Side-chain recognition between a minibinder and a DUF3224 protein

The target is a DUF3224 domain-containing protein from Microbacteriaceae, and the sequence used here may represent one domain of it. Its binding site consists mostly of β-strands, which offer backbone hydrogen bonds alongside aromatic, aliphatic and charged side chains.

Target sequence: MWDANGRTPDFETGTPLAGYFIRRVFEELADAPEAEGVILGTSQVLMVSAFDAESGSGTYVAIDSFEGEIGGRQGSISFWHTSTADHGAFLAAEAQLKVVPGSGTGQLAGARGWGRILNRGEAEVLELTLEFADEQDAEDAEVDIAIGKLEPPHG

Starting sequence of the 65-residue minibinder: MIRNAIALGMIRVVEVEPVAGDVDEEERLEAAADAYVALFSGSEDEDESDEAKRRRKRRLLEALS

The two are predicted to dock like this:
Amino acid sequence: MWDANGRTPDFETGTPLAGYFIRRVFEELADAPEAEGVILGTSQVLMVSAFDAESGSGTYVAIDSFEGEIGGRQGSISFWHTSTADHGAFLAAEAQLKVVPGSGTGQLAGARGWGRILNRGEAEVLELTLEFADEQDAEDAEVDIAIGKLEPPHG
Amino acid sequence: MIRNAIALGMIRVVEVEPVAGDVDEEERLEAAADAYVALFSGSEDEDESDEAKRRRKRRLLEALS
């Protein structure tokens, strides 16, 4: 049952609804030569799931609020994610994880991106690929300079 | 050009609190662990064995206790 205070639905589906508050810590992953940066910090997560433990079938949707450091950039971001299992089988093609646009603060301001959560041996790992708008702005300005539009006030 | 940087972090779950309130704590943690293991699963080995899932569940329950 969801909540004894009368917020529990008066029916259940084959995959009963549940909600969880989760706290996660992110630490450096040993032996990760492909990594161009480290994720260090914590997140607070709101997750809802529709899951049946007996069949091993269900779906979750979650949003993490992360605070810490990503690739040397200090700040916070939010990212949402989802996955589905069908009778014990993880459906990799239906899994998604994306940065919430506009959520970045501090040195993470302007972050966009995507990622995934995976198991690597016995470790659970967050993988994020980030893009930043300041690199787009710098590239646009470089094009304007390259076509010679920005020298008129030069004495 | 847009810069793509791959960052990695090892996840450690340190707290799970169900929204629903009146079930026994052990049953609540067991249900959360079952859901987490089944649903927060992405593996380089796509056919994760039942034993590997049980090990992940055990690690999660130990971390939460």

The binder lays a long strand along the target's strands, rests its first helix on an adjacent surface and reaches the target with arginines from its second helix. All structures and outcomes here come from computation, with no affinity measured. Each variant is compared with the parent sequence, meaning the best design so far, and mutations always refer to the binder.

The mutation A31->L, in the first helix, is predicted to be tolerated. Alanine only grazes target Y20, and leucine does no more despite its greater reach. The added hydrophobic surface seems to find little to cover, and the parent sequence is retained.

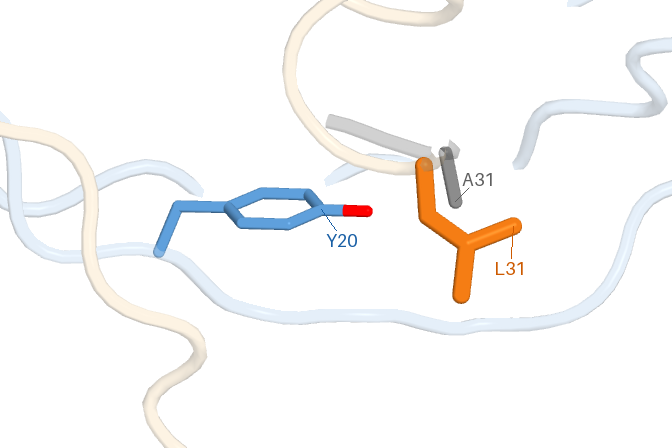
A31->L beside target Y20, with the old side chain in gray, the new one in orange and the target in blue. Here and below, any dashes link polar atoms that lie close in one sampled model; the text follows the consensus of the predictions, so the two can differ.

A variant combining G9->Y and R55->N scores below the parent sequence and is set aside. Binder G9 lies in the strand, hydrogen bonded to the backbone of target L126, while R55 in the second helix forms a salt bridge with target E122. The variant cannot be placed reliably on the target, so its contacts are unknown. Crowding by tyrosine and loss of the charge pair are both plausible causes.

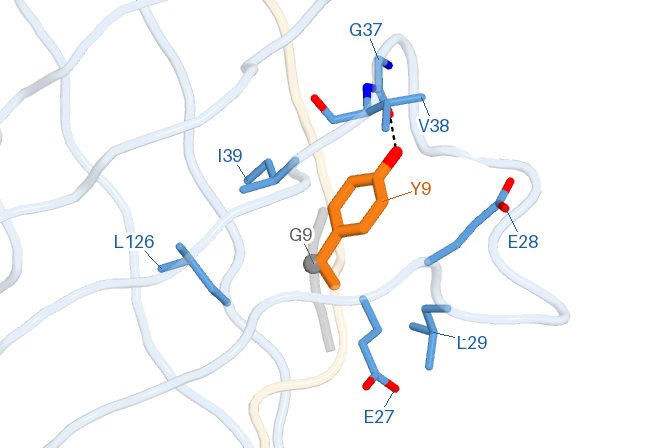
G9->Y with target E27, E28, L29, G37, V38, I39 and L126.

With N4->L, in the loop ahead of the binder strand, predicted affinity is essentially unchanged. Asparagine rests against target T129, whereas leucine lies against target E131, and a hydrogen bond from the backbone of binder I6 to target E36 disappears. A glutamate offers leucine little hydrophobic shelter, which may be why nothing is gained. N4 stays.

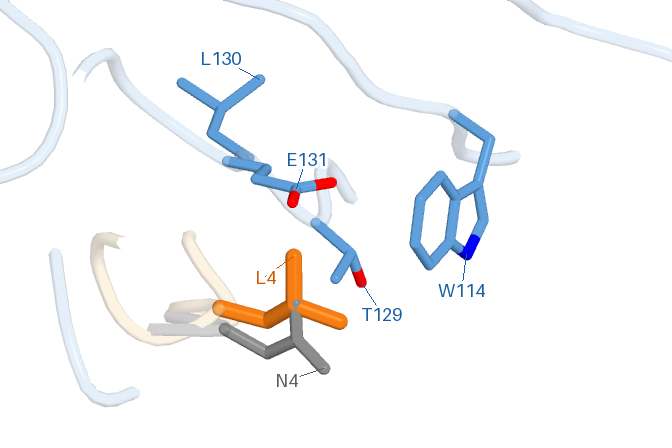
N4->L near target W114, T129, L130 and E131.

Together, A7->I in the strand and A32->F in the first helix are predicted to boost binding. Binder A7 touches target G37 and I39. Isoleucine keeps these contacts and the backbone pairing with target L128, and also reaches target V38, I70, G71 and L130. At binder position 32, alanine meets only target Y20, while phenylalanine spans Y20 and I22. Both mutations plausibly bury more nonpolar surface, though this variant alone cannot divide the credit. It becomes the parent sequence.

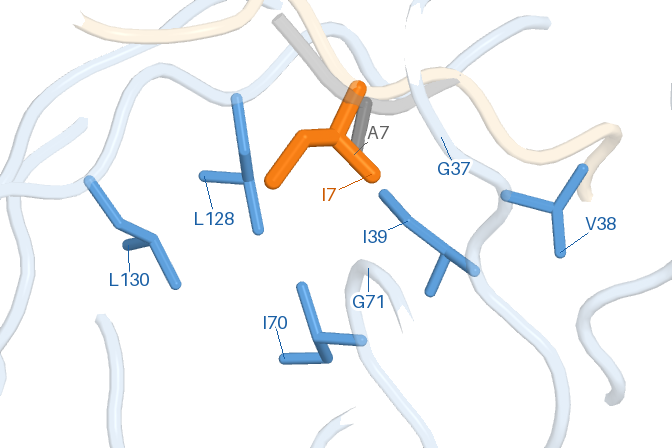
A7->I among target G37, V38, I39, I70, G71, L128 and L130.

D34->A is predicted to be harmless. The aspartate, in the binder's first helix, sits against target A53, while alanine only brushes target F51 and A53. A carboxylate has little to offer these nonpolar neighbors, so its contact is probably worth little. The parent sequence stands.

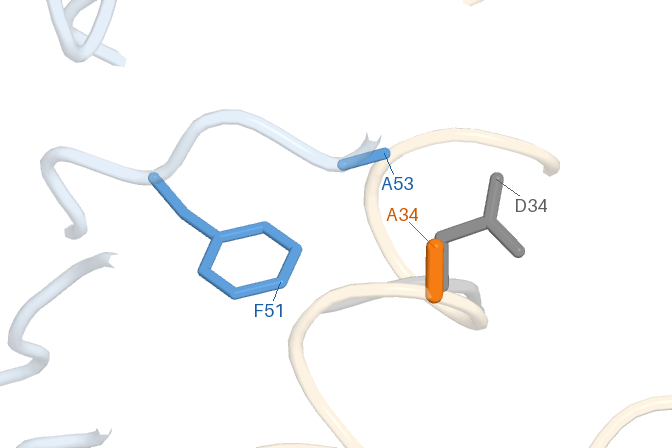
D34->A beside target F51 and A53.

The charge reversal E44->K scores level with the parent sequence and is not adopted. From a binder loop, glutamate contacts target L118 and forms a salt bridge with target R120, whereas lysine finds no lasting partner. Elsewhere, binder Y36 gains a hydrogen bond to target R24. That bond may compensate, or the salt bridge may contribute little, as is common for ion pairs on flexible loops.

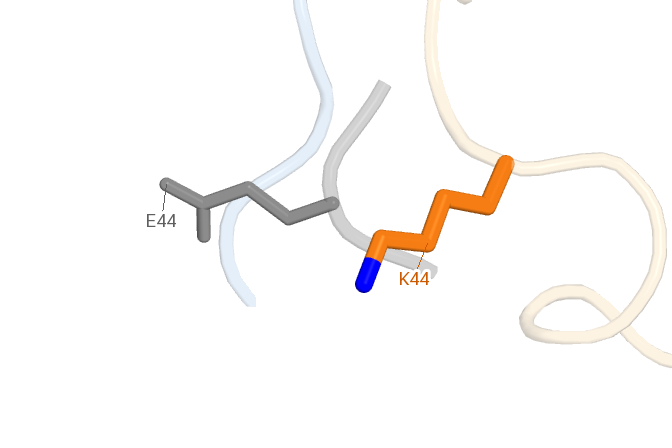
E44->K, with the old binder overlaid on the new pose and no target residue near enough to draw.

Making both E15->S and A20->S leaves predicted affinity about where it was. Serine at strand position 15 gives up the salt bridge to target R23 but preserves the backbone hydrogen bond to that residue. At loop position 20, a backbone bond to target G19 gives way to glancing contact with target M1 and W2. Neither lost interaction appears essential, and neither mutation is carried forward.

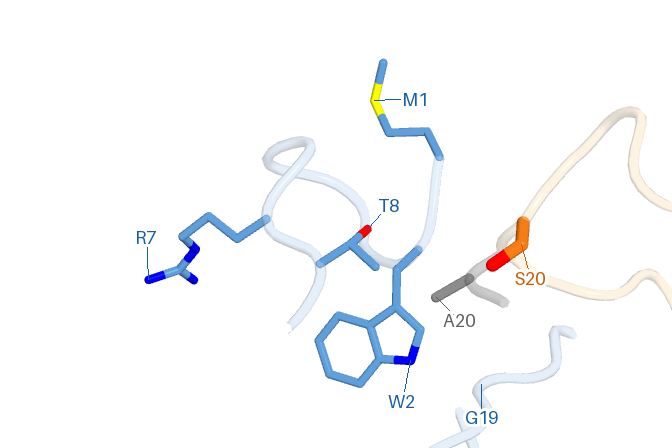
A20->S with target M1, W2, R7, T8 and G19.

The pair G21->Y and E44->D is predicted to diminish binding. Binder G21 only skims target T8, while tyrosine hydrogen bonds to the backbone of target L17. The shorter acid at position 44 leaves target L118 and R120 for a salt bridge with target R116. These contacts do not explain the decline, although the loop may depend on the flexibility of glycine. Both mutations are dropped.

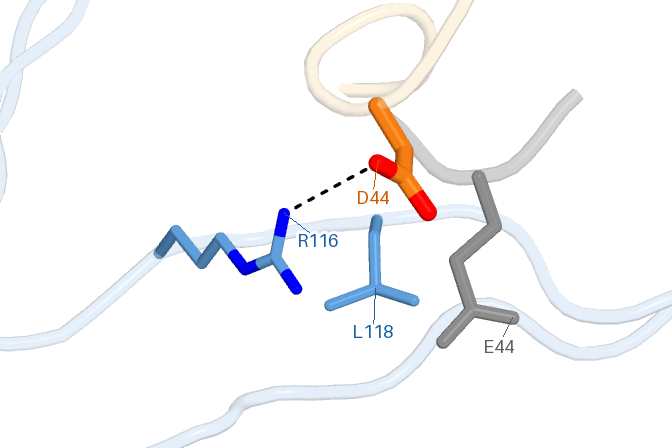
E44->D near target R116 and L118, with the old binder overlaid on the new pose.

Predicted affinity is lower for F32->V combined with R56->K. Valine still touches target Y20 but falls short of target I22. In the binder's second helix, lysine hydrogen bonds to target N119, against which arginine had packed. The lost aromatic contact is a likely cause, and β-branched valine also suits a helix poorly, but the lysine may share responsibility. The parent sequence keeps F32 and R56.

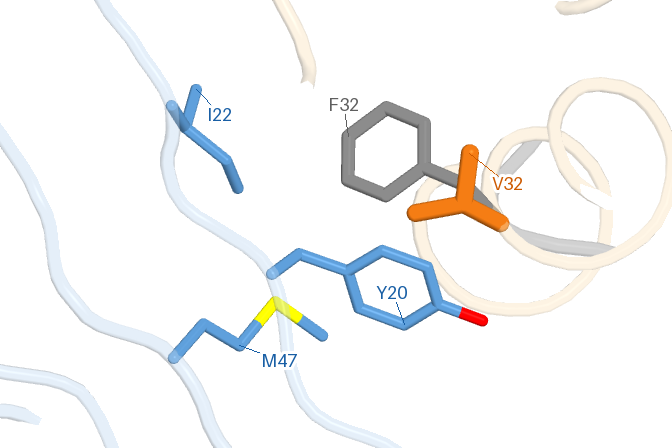
F32->V with target Y20, I22 and M47.

V19->A, just beyond the binder strand, is predicted to be tolerated. Alanine retains both the packing and the backbone pairing with target G19, while losing contact with target Y20 and a backbone hydrogen bond to target R7. The valine side chain thus seems dispensable here, but removing it brings no advantage and V19 remains.

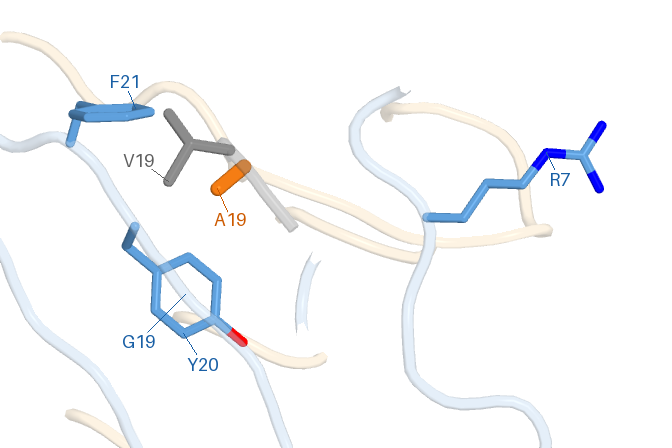
V19->A beside target R7, G19, Y20 and F21.

The variant D34->E scores neither above nor below the parent sequence, which is retained. The longer acid reaches target F51 as well as the A53 that aspartate already touches. Since alanine, aspartate and glutamate all fare alike, this helix position appears to contribute little to recognition.

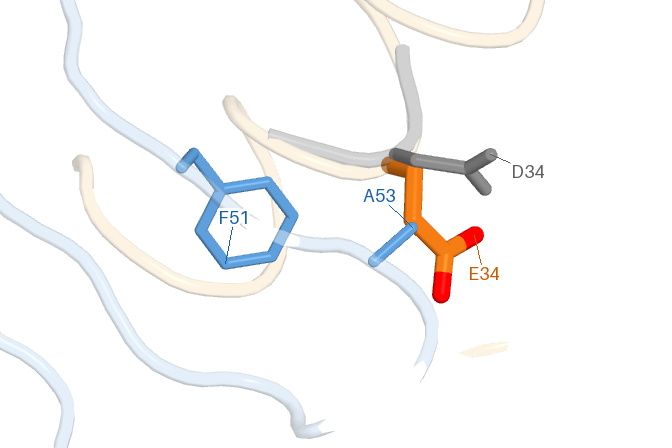
D34->E next to target F51 and A53.

V14->A and L39->N together are predicted to be harmless. In the strand, alanine keeps its backbone bond and packing with target R23 but loses target V25. Binder L39, in the first helix, lies against target F51, T59, Y60, T84 and A85. Asparagine contacts target Y60, S83 and T84 and adds a hydrogen bond to the backbone of A85. That bond may offset the lost hydrophobic packing, as may a new contact between binder R12 and target V25. The parent sequence is unchanged.

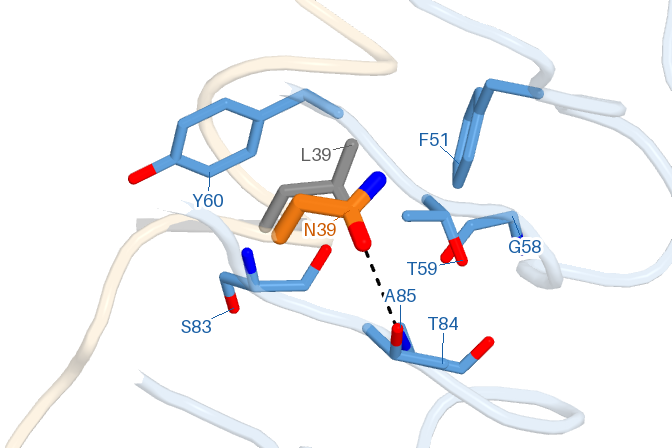
L39->N among target F51, G58, T59, Y60, S83, T84 and A85.

The combination of G9->W and L39->W is predicted to be damaging and is not kept. Binder W9 preserves the backbone bond to target L126 and adds packing with target F26, E27, I39 and L126. Binder W39 keeps much of leucine's footprint and extends to target S49 and G58. Meanwhile, binder I7 loses touch with target G37, V38 and G71, suggesting that a large ring at position 9 displaces the neighboring strand segment. This fits the earlier tyrosine variant, although neither isolates position 9.

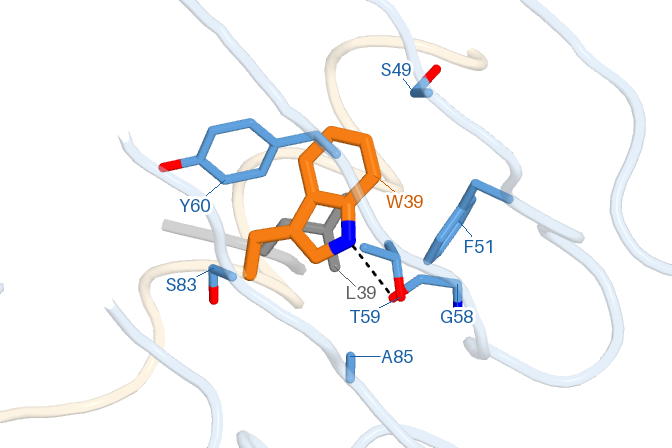
L39->W among target S49, F51, G58, T59, Y60, S83 and A85.

With A20->D, predicted affinity is higher, and the variant becomes the parent sequence. Alanine pairs with the backbone of target G19, whereas aspartate holds no persistent contact in this model. The adjacent binder V19 gains packing against target F21. Aspartate may favor a more suitable loop shape, but the contacts alone do not account for the gain.

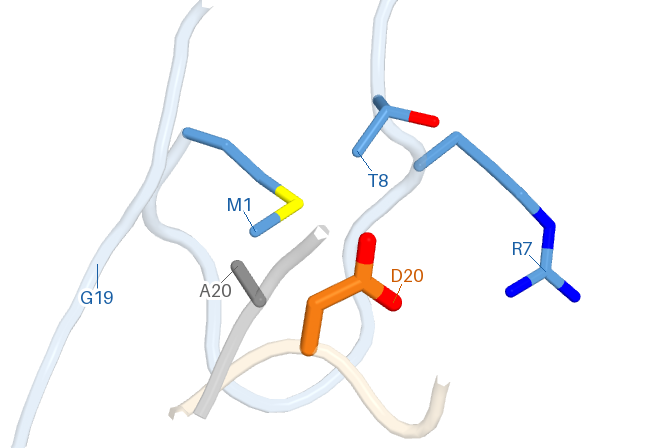
A20->D with target M1, R7, T8 and G19.

The reversion F32->A is predicted to be harmful. Alanine still touches target Y20, but the backbone hydrogen bond to Y20 and the packing on target I22 are gone. Binder R12 and V13 also lose packing against target E27 and R24, respectively. This single mutation isolates the value of F32 and, like the valine variant, suggests that the helix needs a side chain large enough to cover both target Y20 and I22. F32 is kept.

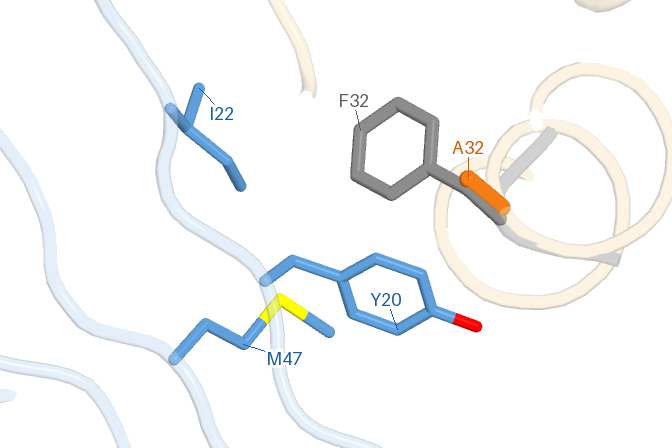
F32->A with target Y20, I22 and M47.

The adjacent strand mutations L8->V and G9->A score on a par with the parent sequence. Valine keeps target A35 and gains L29, but gives up leucine's packing on target V125 and E127 and its backbone bond to target I39. Alanine maintains the pairing with target L126 and touches target F26 and I39. Position 9 apparently has room for a methyl group, at least beside a smaller neighbor. Neither mutation is adopted.

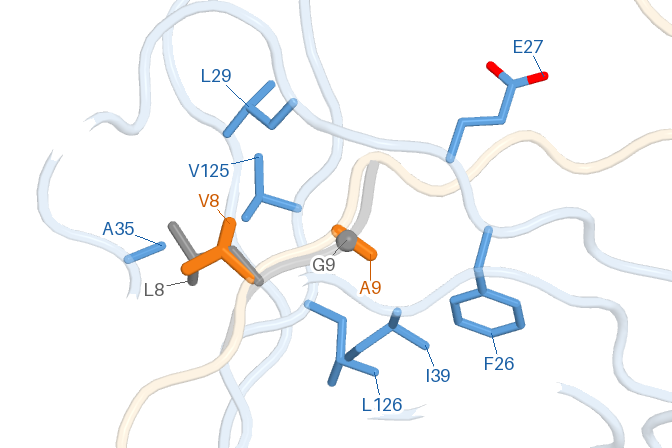
L8->V and G9->A with target F26, E27, L29, A35, I39, V125 and L126.

I7->A together with E15->S is predicted to be tolerated. Alanine withdraws from target V38, I70, G71 and L130, and serine again loses the salt bridge to target R23. Both positions keep their backbone pairing, and binder I6 regains backbone hydrogen bonds with target E36 and G37, which may compensate. The result suggests that F32 supplies more of the earlier joint gain than I7 does. The parent sequence retains I7 and E15.

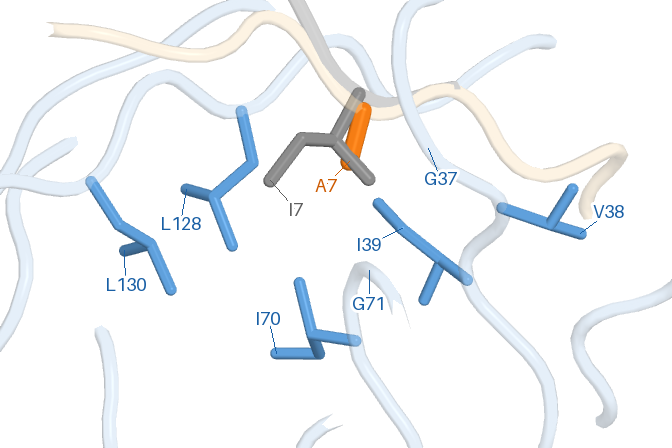
I7->A among target G37, V38, I39, I70, G71, L128 and L130.

For E15->D, predicted affinity shows no clear change. Although shorter, aspartate reproduces glutamate's backbone bond, packing and salt bridge with target R23. Taken with the serine variants, this points to a strand position that is undemanding about its side chain. E15 stays in place.

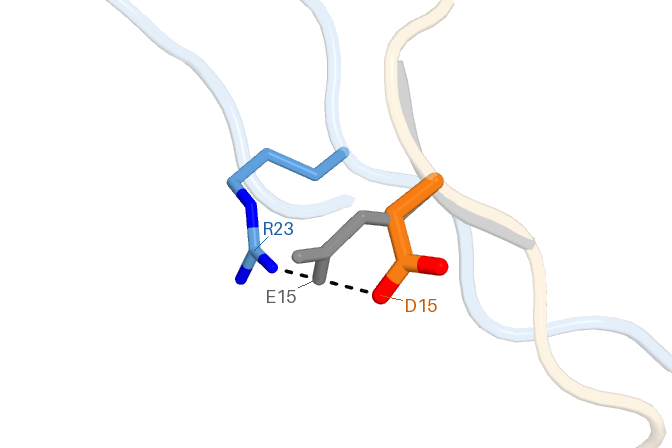
E15->D beside target R23.

R28->A, in the first helix, is predicted to be advantageous and is carried forward. Arginine makes only faint contact with target A18 and Y20, and alanine only with Y20. No new contact appears, and binder N4 and P18 lose their packing on target T129 and Y20, so the contacts leave the gain unexplained. Alanine's preference for helices, or the removal of a bulky charge with no partner on the target, could contribute.

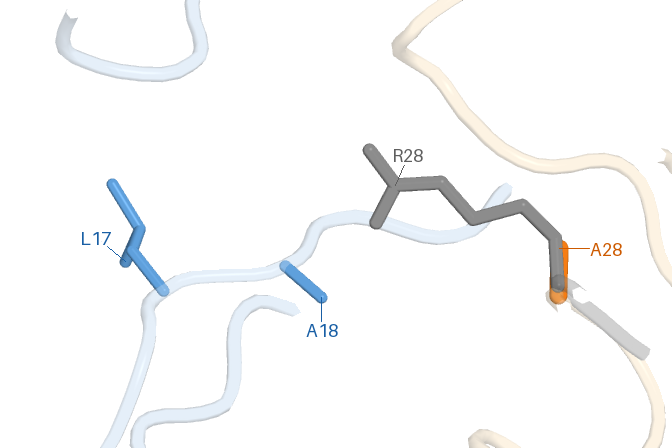
R28->A near target L17 and A18.

This last variant is the best overall. It carries A7->I, A20->D, R28->A and A32->F, scores far above the starting design and has a confidently predicted interface, in which binder D20 now hydrogen bonds to target T8.

Final sequence: MIRNAIILGMIRVVEVEPVDGDVDEEEALEAFADAYVALFSGSEDEDESDEAKRRRKRRLLEALS

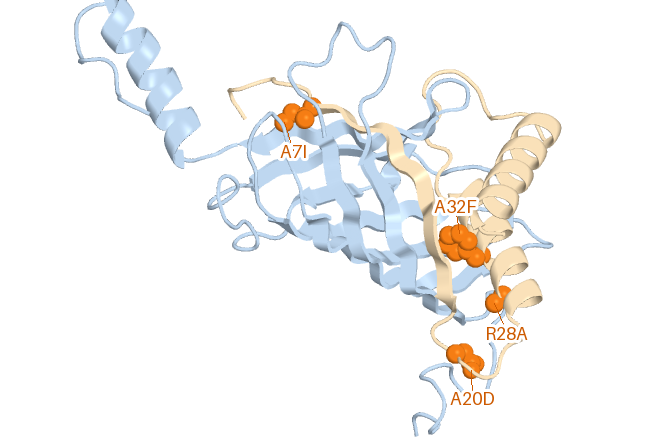
The final complex, with the target in pale blue, the binder in pale orange and the side chains that differ from the start as orange spheres.

The predictions favor a binder built on a long paired strand. Binder positions 7, 9 and 11 bond to the backbone of target L128, L126 and E124, while the stretch from 10 to 17 follows the target strand from E27 back to F21. Nonpolar side chains at binder positions 7, 8, 10, 11 and 16 add packing, although smaller ones are tolerated at 7 and 8. Position 9 is best kept to glycine or alanine, since both variants with a large aromatic residue there, each with a second mutation, score lower.

In the binder's first helix, the clearest predicted preferences are phenylalanine at 32, covering target Y20 and I22, and alanine over arginine at 28. Binder L39 and F40 occupy the surface around target M47, F51 and Y60, where asparagine at 39 is also tolerated. In the loop after the strand, aspartate is favored at 20 and glycine is the safer choice at 21. Binder positions 15 and 34 accept varied side chains, and the salt bridge from 44 appears dispensable. The predictions argue chiefly against shrinking position 32 and against placing bulky rings at the binder's glycines 9 and 21, even when they make new contacts.